The target was an Asp23/Gls24 family envelope stress response protein from Streptomycetaceae.

Target sequence: MRQPAQRASSREMSVLARTTAGGAALAVPGVVDLQPGLLDAVAQVSGGLLPGRVPGVTTRVLDGVLHVDVQFRAAADHRVLDVARAVRTAVTAEVRERTGHQRVVVHVLVTDAGV

Starting nanobody (numbered sequentially, not by an antibody scheme): QVQLQESGGGLVQPGSSLRLSCAASGFTFSDYVMHWVRQAPGKGPEWVSLITMSGRYANYATSVKGRFSISRDNPSKTLYLQMNSLRPEDSAVYYCARQPPYSDGSGNHLNALDYRGQGTQVTVSS

Predicted structure:
Amino acid sequence: MRQPAQRASSREMSVLARTTAGGAALAVPGVVDLQPGLLDAVAQVSGGLLPGRVPGVTTRVLDGVLHVDVQFRAAADHRVLDVARAVRTAVTAEVRERTGHQRVVVHVLVTDAGV
Amino acid sequence: QVQLQESGGGLVQPGSSLRLSCAASGFTFSDYVMHWVRQAPGKGPEWVSLITMSGRYANYATSVKGRFSISRDNPSKTLYLQMNSLRPEDSAVYYCARQPPYSDGSGNHLNALDYRGQGTQVTVSS
């Protein structure tokens, strides 16, 4: 991030990744809102309460890969597959830039086409 | 300590352009997704636009898409809103807000926005 003299902790990097991913997903035309899933509830209780909860966004590091799950509702006047592709692209780019992780995999789940 | 100072509003005629600025201090500006929100008299807040931390991606409310353009300059810690083809219904106090690092789980990006400034008045009147 912008504090090069000190490296962010694993907790701080997870907060940054989720916040970054949420902002990137919401910036994609056709995303109405982020939709919380069961993993959001589990993440909220594990290891004590963590700042940086973003509904519909979870992260974990597995074998050196940062996995980002994004769940959102798509607007009815947009093609769902186009929105999903754009979300994957934007989240991947923003998360790599802000966190420094090079190996990022973004998983997208569209829960409803409602607006 | 965290400060957001909006400026650039004014009284203009329909069809005019204005550029709003938001000067940030007291926090690492480049670490925050930034938003514009507006509020007309007697109405609730209306989300206008957001821009990602890098400034690479932006999104807009349907009512302003194609007319408004959000941007940021991270070195100068400044957020902008270029407003073109202004209409009377754009009249409002405009606020910049930062997206906090967490929310209460609602998914609504307006619920957790951090407003710190007095806003800047935009009045579009013939």

All structures and binding outcomes here were computed, and none was measured in an experiment.

## Design 1: T28D+S30F

The T28D+S30F change in CDR1 seemed to hurt predicted binding. T28 had only grazed target R2, while S30 made a backbone hydrogen bond to target R98. The mutant gave no reliable pose, so neither the new charge nor the bulky ring could be singled out. The starting nanobody remained the working design.

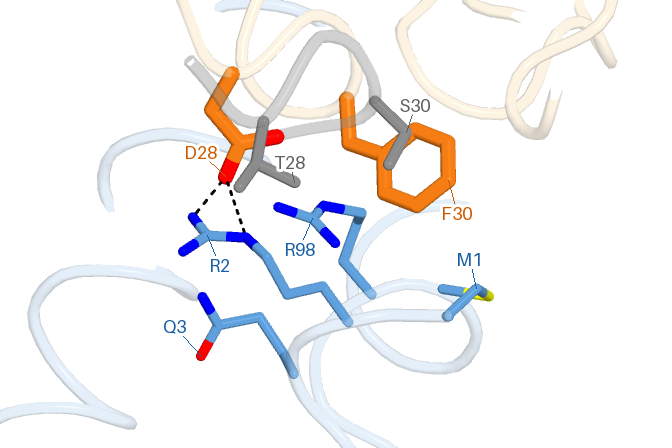
T28D+S30F near target R2 and R98, with old side chains in gray, new ones in orange and target residues in blue. Here and below, any dashes link polar atoms that lie close in one sampled model; the description keeps to bonds found in a majority of the models.

## Design 2: M53I

After M53I, the binder was predicted to bind more loosely. This CDR2 methionine had rested against target T19, T20 and R98, and the isoleucine version could not be placed confidently. A shorter, branched side chain probably could not span those helical residues as flexible methionine did.

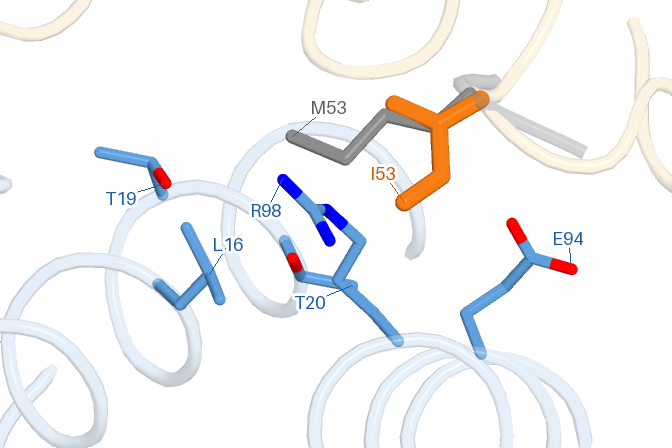
M53I beside target T19, T20 and R98.

## Design 3: Y57D

Modeling suggested that Y57D cost the binder much of its affinity. Y57 in CDR2 had covered target A90 and E94. No dependable pose emerged, but aspartate would remove that aromatic surface and put a negative charge near the glutamate.

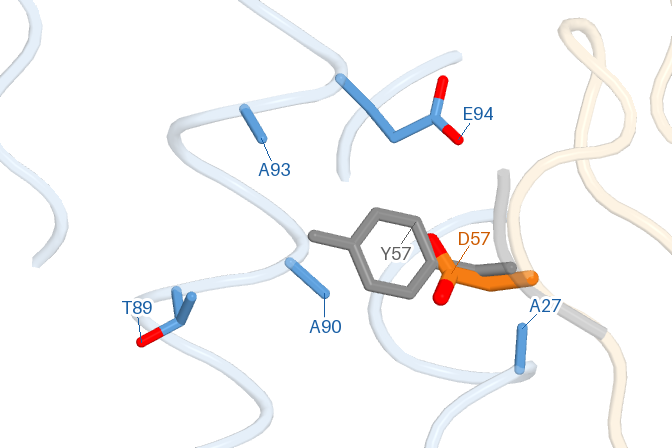
Y57D beside target A90, A93 and E94.

## Design 4: P101D+Y102T

With P101D+Y102T, predicted binding was far down against the working design. Both CDR3 residues had brushed target G52 and R53, and P101 also lay near target T19 and V54. Such light contacts did not explain the drop, and the mutant's placement was uncertain. Losing proline's rigidity was one possible cause.

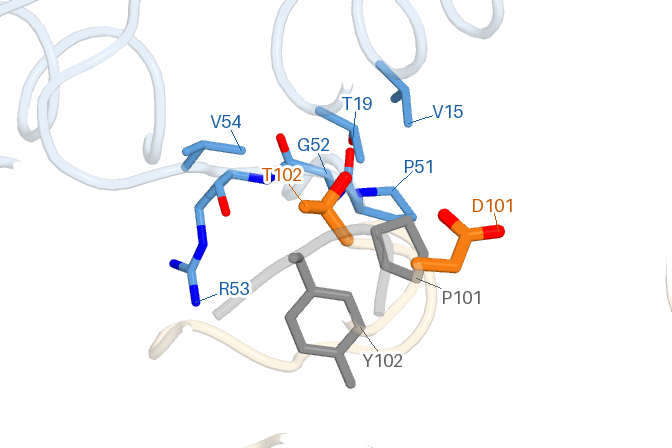
P101D+Y102T laid onto the earlier pose, near target T19, G52, R53 and V54.

## Design 5: S30Q+R56L

The prediction flagged S30Q+R56L as a possible affinity gain. Q30 kept the backbone hydrogen bond to target R98. In CDR2, R56 had formed salt bridges with target E94 and E97, whereas L56 packed against target A93 and E97 and made a backbone hydrogen bond to E94.

The pose shifted, bringing binder V33 onto target A27 and binder M53 onto target A24 and E94. Binder L50, M53 and Y57 lost contact with target L26, T19 and E94, respectively. Leucine may have fitted this helix face better than a long, charged arginine, though neither mutation was tested alone. The pair became the working design.

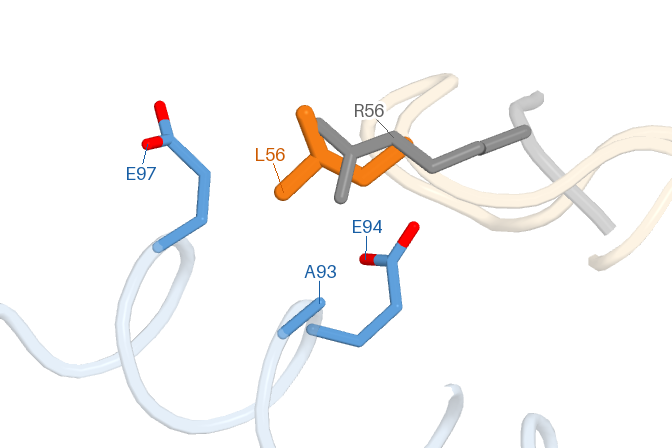
R56L beside target A93, E94 and E97.

## Design 6: L56Y+G107Y

The L56Y+G107Y change appeared to hurt badly in the model. L56 had sat against target A93 and E97, while G107 in CDR3 only skimmed target V32. Either tyrosine could have crowded the interface, but no trustworthy pose was available to tell.

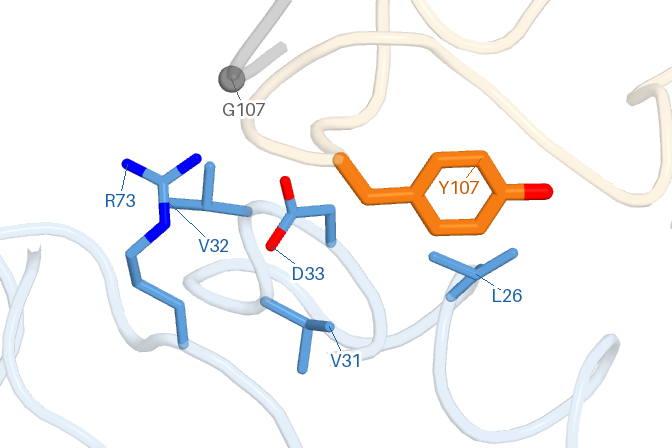
G107Y laid onto the earlier pose, near target L26, V32 and D33.

## Design 7: S54H

After S54H, the binder was expected to bind far more loosely. S54 in CDR2 had hydrogen-bonded to target E94 through both backbone and side chain, and touched target E97. The mutant had no convincing pose. Histidine was probably too large to replace a small hydroxyl there.

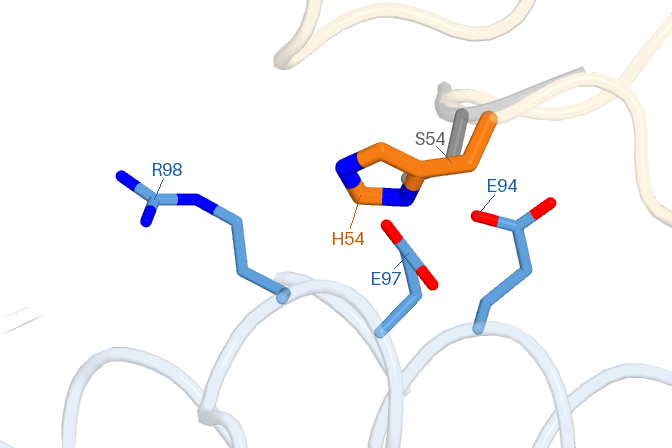
S54H beside target E94, E97 and R98.

## Design 8: G105L

G105L put computed binding below that of the working design. The CDR3 glycine had hardly touched target D33 and R73, and leucine reached target L26. However, the pose moved: binder M53 left target A24 and E94, and binder Q99 lost a hydrogen bond to the backbone of target G23. The added hydrophobic contact apparently did not repay those losses.

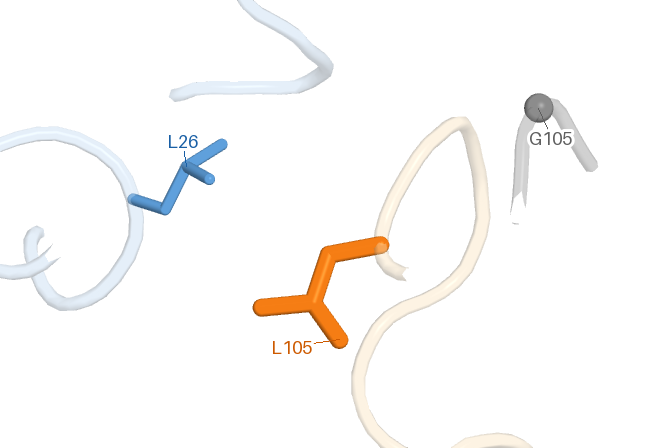
G105L beside target L26, with the old binder laid onto the new pose.

## Design 9: G55Y

Modeling suggested that the binder lost affinity upon G55Y. The CDR2 glycine had made a backbone hydrogen bond to target E94, which tyrosine only grazed, and binder Y57 came off target A90. The loop may have needed a backbone shape that glycine adopts most easily.

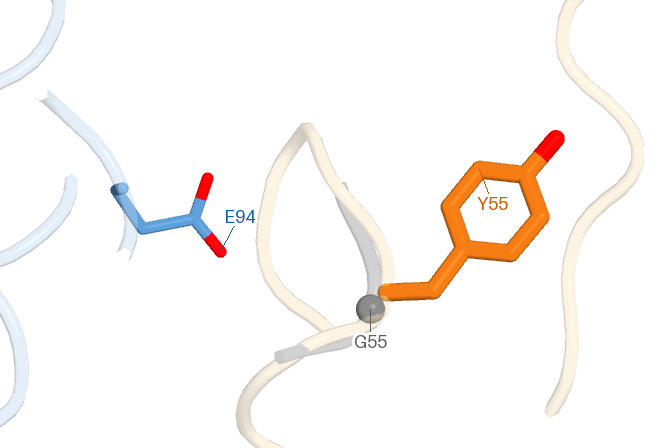
G55Y beside target E94.

## Design 10: D104Y

D104Y registered as a possible gain in predicted affinity. The CDR3 aspartate had no stable partner. Y104 formed a backbone-to-backbone hydrogen bond with target L34 and packed against target L34 and P55, while binder G107 paired its backbone with target V32.

An aromatic residue plausibly suited this nonpolar patch better than a carboxylate and helped settle CDR3 along the target strand. Although binder V33 left target A27 and binder M53 left target A24 and E94, D104Y joined the working design.

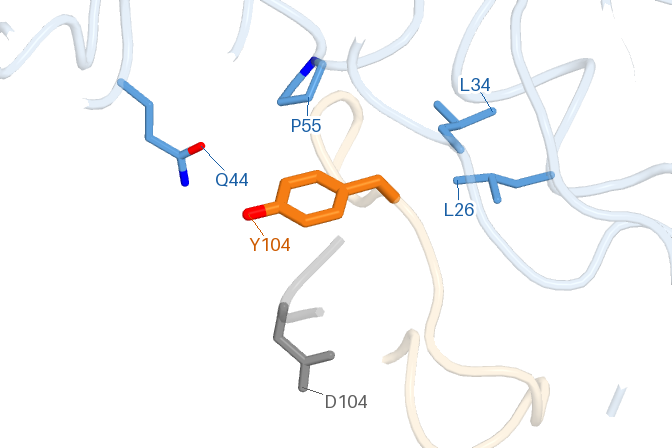
D104Y near target L26, L34 and P55, with the old binder laid onto the new pose.

## Design 11: N59D+Y104F

The N59D+Y104F change seemed to weaken modeled binding. In CDR2, D59 lay against target P29 just as asparagine had, but F104 lost tyrosine's hold on target L34 and P55. That hinted at a role for the hydroxyl, although the new charge at binder position 59 could also have mattered.

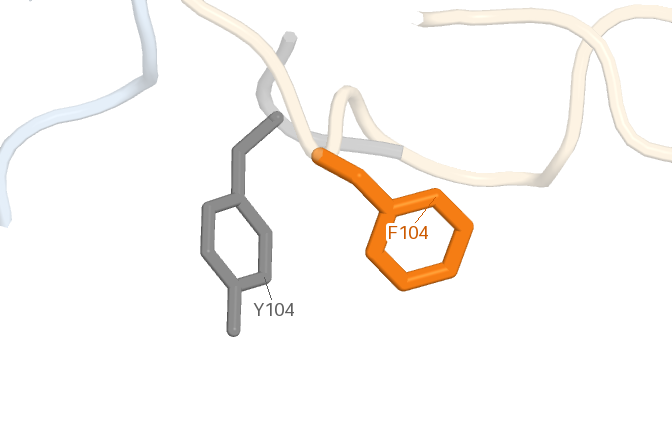
Y104F, with the old binder laid onto the new pose.

## Design 12: Q30N

After Q30N, the binder was predicted to bind about as before. Both residues made the backbone hydrogen bond to target R98, which presumably did not depend on the length of the amide side chain. The working design kept Q30.

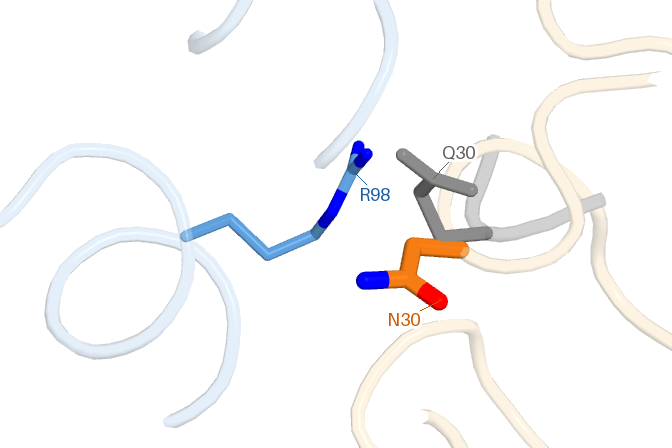
Q30N beside target R98.

## Design 13: G55V

Modeling indicated a large loss of affinity upon G55V. Valine only brushed target E94, as glycine did by this stage. Binder Q99 gained contact with target L26, but binder L56 lost its backbone bond to E94, and binder Y104 let go of target L34. Branched valine tolerates glycine-like backbone angles poorly, so it may have distorted CDR2 and disturbed CDR3's seating.

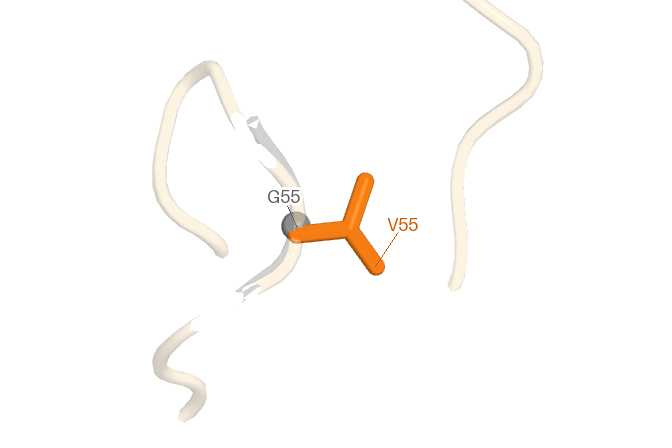
Close-up of G55V on the binder.

## Design 14: M53R

With M53R, predicted binding fell far below the working design's. Methionine had nestled against target T20, G23 and R98, and the mutant could not be reliably positioned. Arginine would bring a positive charge next to R98. Together with M53I, this suggested a need for an unbranched, uncharged side chain.

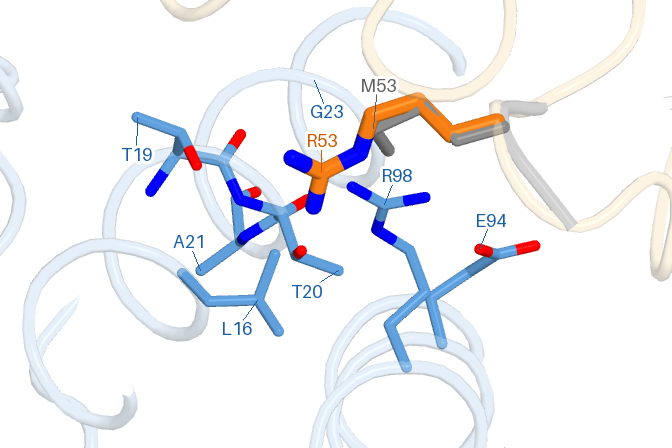
M53R laid onto the earlier pose, near target T20, G23 and R98.

## Design 15: T52Q+G105H

The model flagged T52Q+G105H as a possible large affinity loss. T52 in CDR2 had both packed against and hydrogen-bonded to target E94, while G105 lightly touched target L26, V32 and D33. Glutamine may have overreached E94, or histidine may have crowded CDR3, but the uncertain pose left this open.

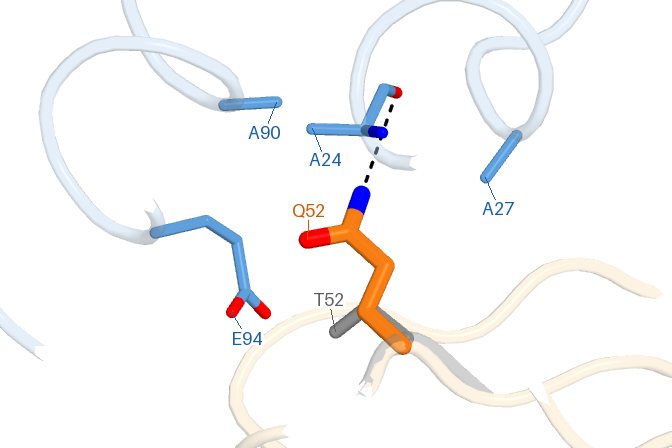
T52Q beside target A24, A27, A90 and E94.

## Design 16: Y102N

The Y102N change seemed to help predicted binding greatly. The CDR3 tyrosine had only skimmed target R53 and V54, and asparagine made no lasting contact. Elsewhere, binder M53 moved from target G23 to T19, and binder S54 from target E97 to R98. Binder Y57 regained target E94, while binder Y104 left target P55.

The benefit was therefore probably indirect, perhaps because removing a little-used ring let the loops settle better. Y102N was carried into the working design.

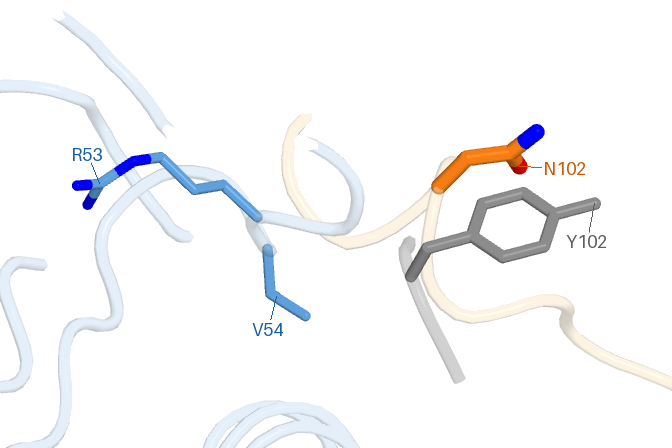
Y102N near target R53 and V54.

## Design 17: D31T+Y104P

After D31T+Y104P, looser binding was predicted. D31 in CDR1 had formed a salt bridge with target R98, which threonine scarcely reached. By now Y104 lay against target T19, G22, G23, L26, L34 and V54 and hydrogen-bonded to the T19 backbone. Proline kept the backbone bond with target L34 but packed only against target P55. Either the lost charge pair or the lost ring could have accounted for the decline.

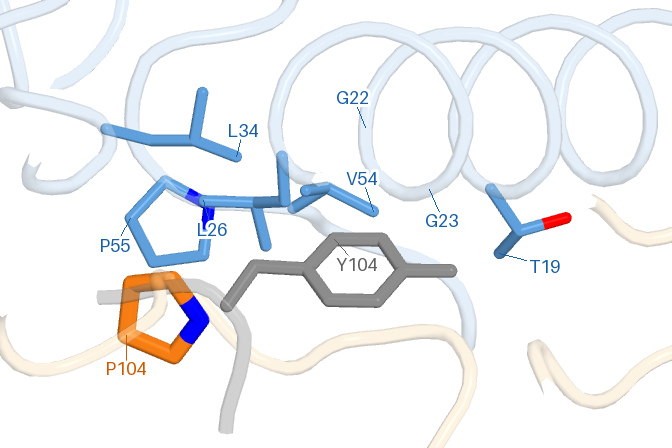
Y104P among target T19, G22, G23, L26, L34, V54 and P55.

## Design 18: N59F

Modeling suggested that N59F sharply reduced affinity. Asparagine had touched target P29, and phenylalanine spread across target A27, V28 and P29. Meanwhile, binder M53 slid from target T19 to G23, A24 and E94, binder S54 left target R98, and binder L56 lost its backbone bond to E94. The ring seemingly gained local contact by displacing the rest of CDR2.

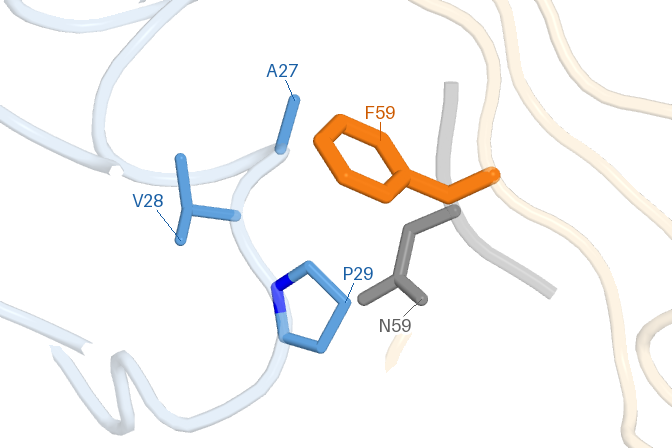
N59F beside target A27, V28 and P29.

## What this target wants from a binder

The best design was design 16, carrying S30Q+R56L+Y102N+D104Y. It had a confidently modeled interface and was predicted to bind far better than the start.

Final sequence: QVQLQESGGGLVQPGSSLRLSCAASGFTFQDYVMHWVRQAPGKGPEWVSLITMSGLYANYATSVKGRFSISRDNPSKTLYLQMNSLRPEDSAVYYCARQPPNSYGSGNHLNALDYRGQGTQVTVSS

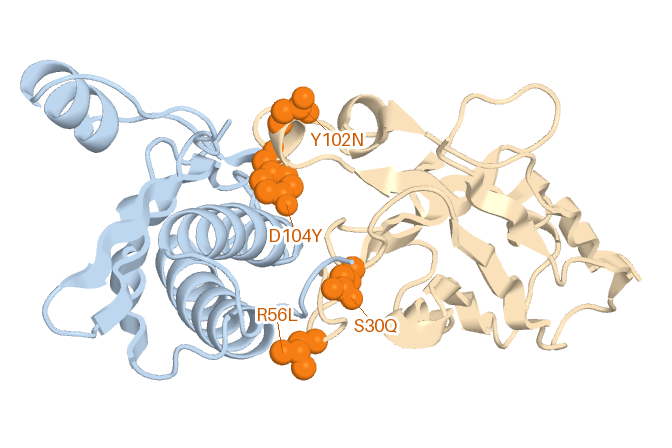
The final complex, with the target in pale blue, the binder in pale orange and side chains that differ from the start as orange spheres.

The predictions favored a CDR2 fitted closely around target E94: small hydroxyl residues at binder positions 52 and 54, glycine at 55, and leucine at 56 and tyrosine at 57 lying against the helix. Flexible, nonpolar M53 spanned target T19, T20 and R98. CDR1 also held R98, through acidic D31 and the backbone of position 30, where glutamine and asparagine served about equally.

In CDR3, they favored tyrosine at 104, packed between the target helix bearing T19 and the strand bearing L34 and hydrogen-bonded to both. At binder position 102, asparagine was strongly preferred to tyrosine despite having no steady partner.

They argued against replacing binder G55, adding charge at 53 or 57, and adding bulk at 54, 59 or 105. Extra hydrophobic contact did not improve predicted binding at 59 or 105, where it came with a rearranged CDR2 interface.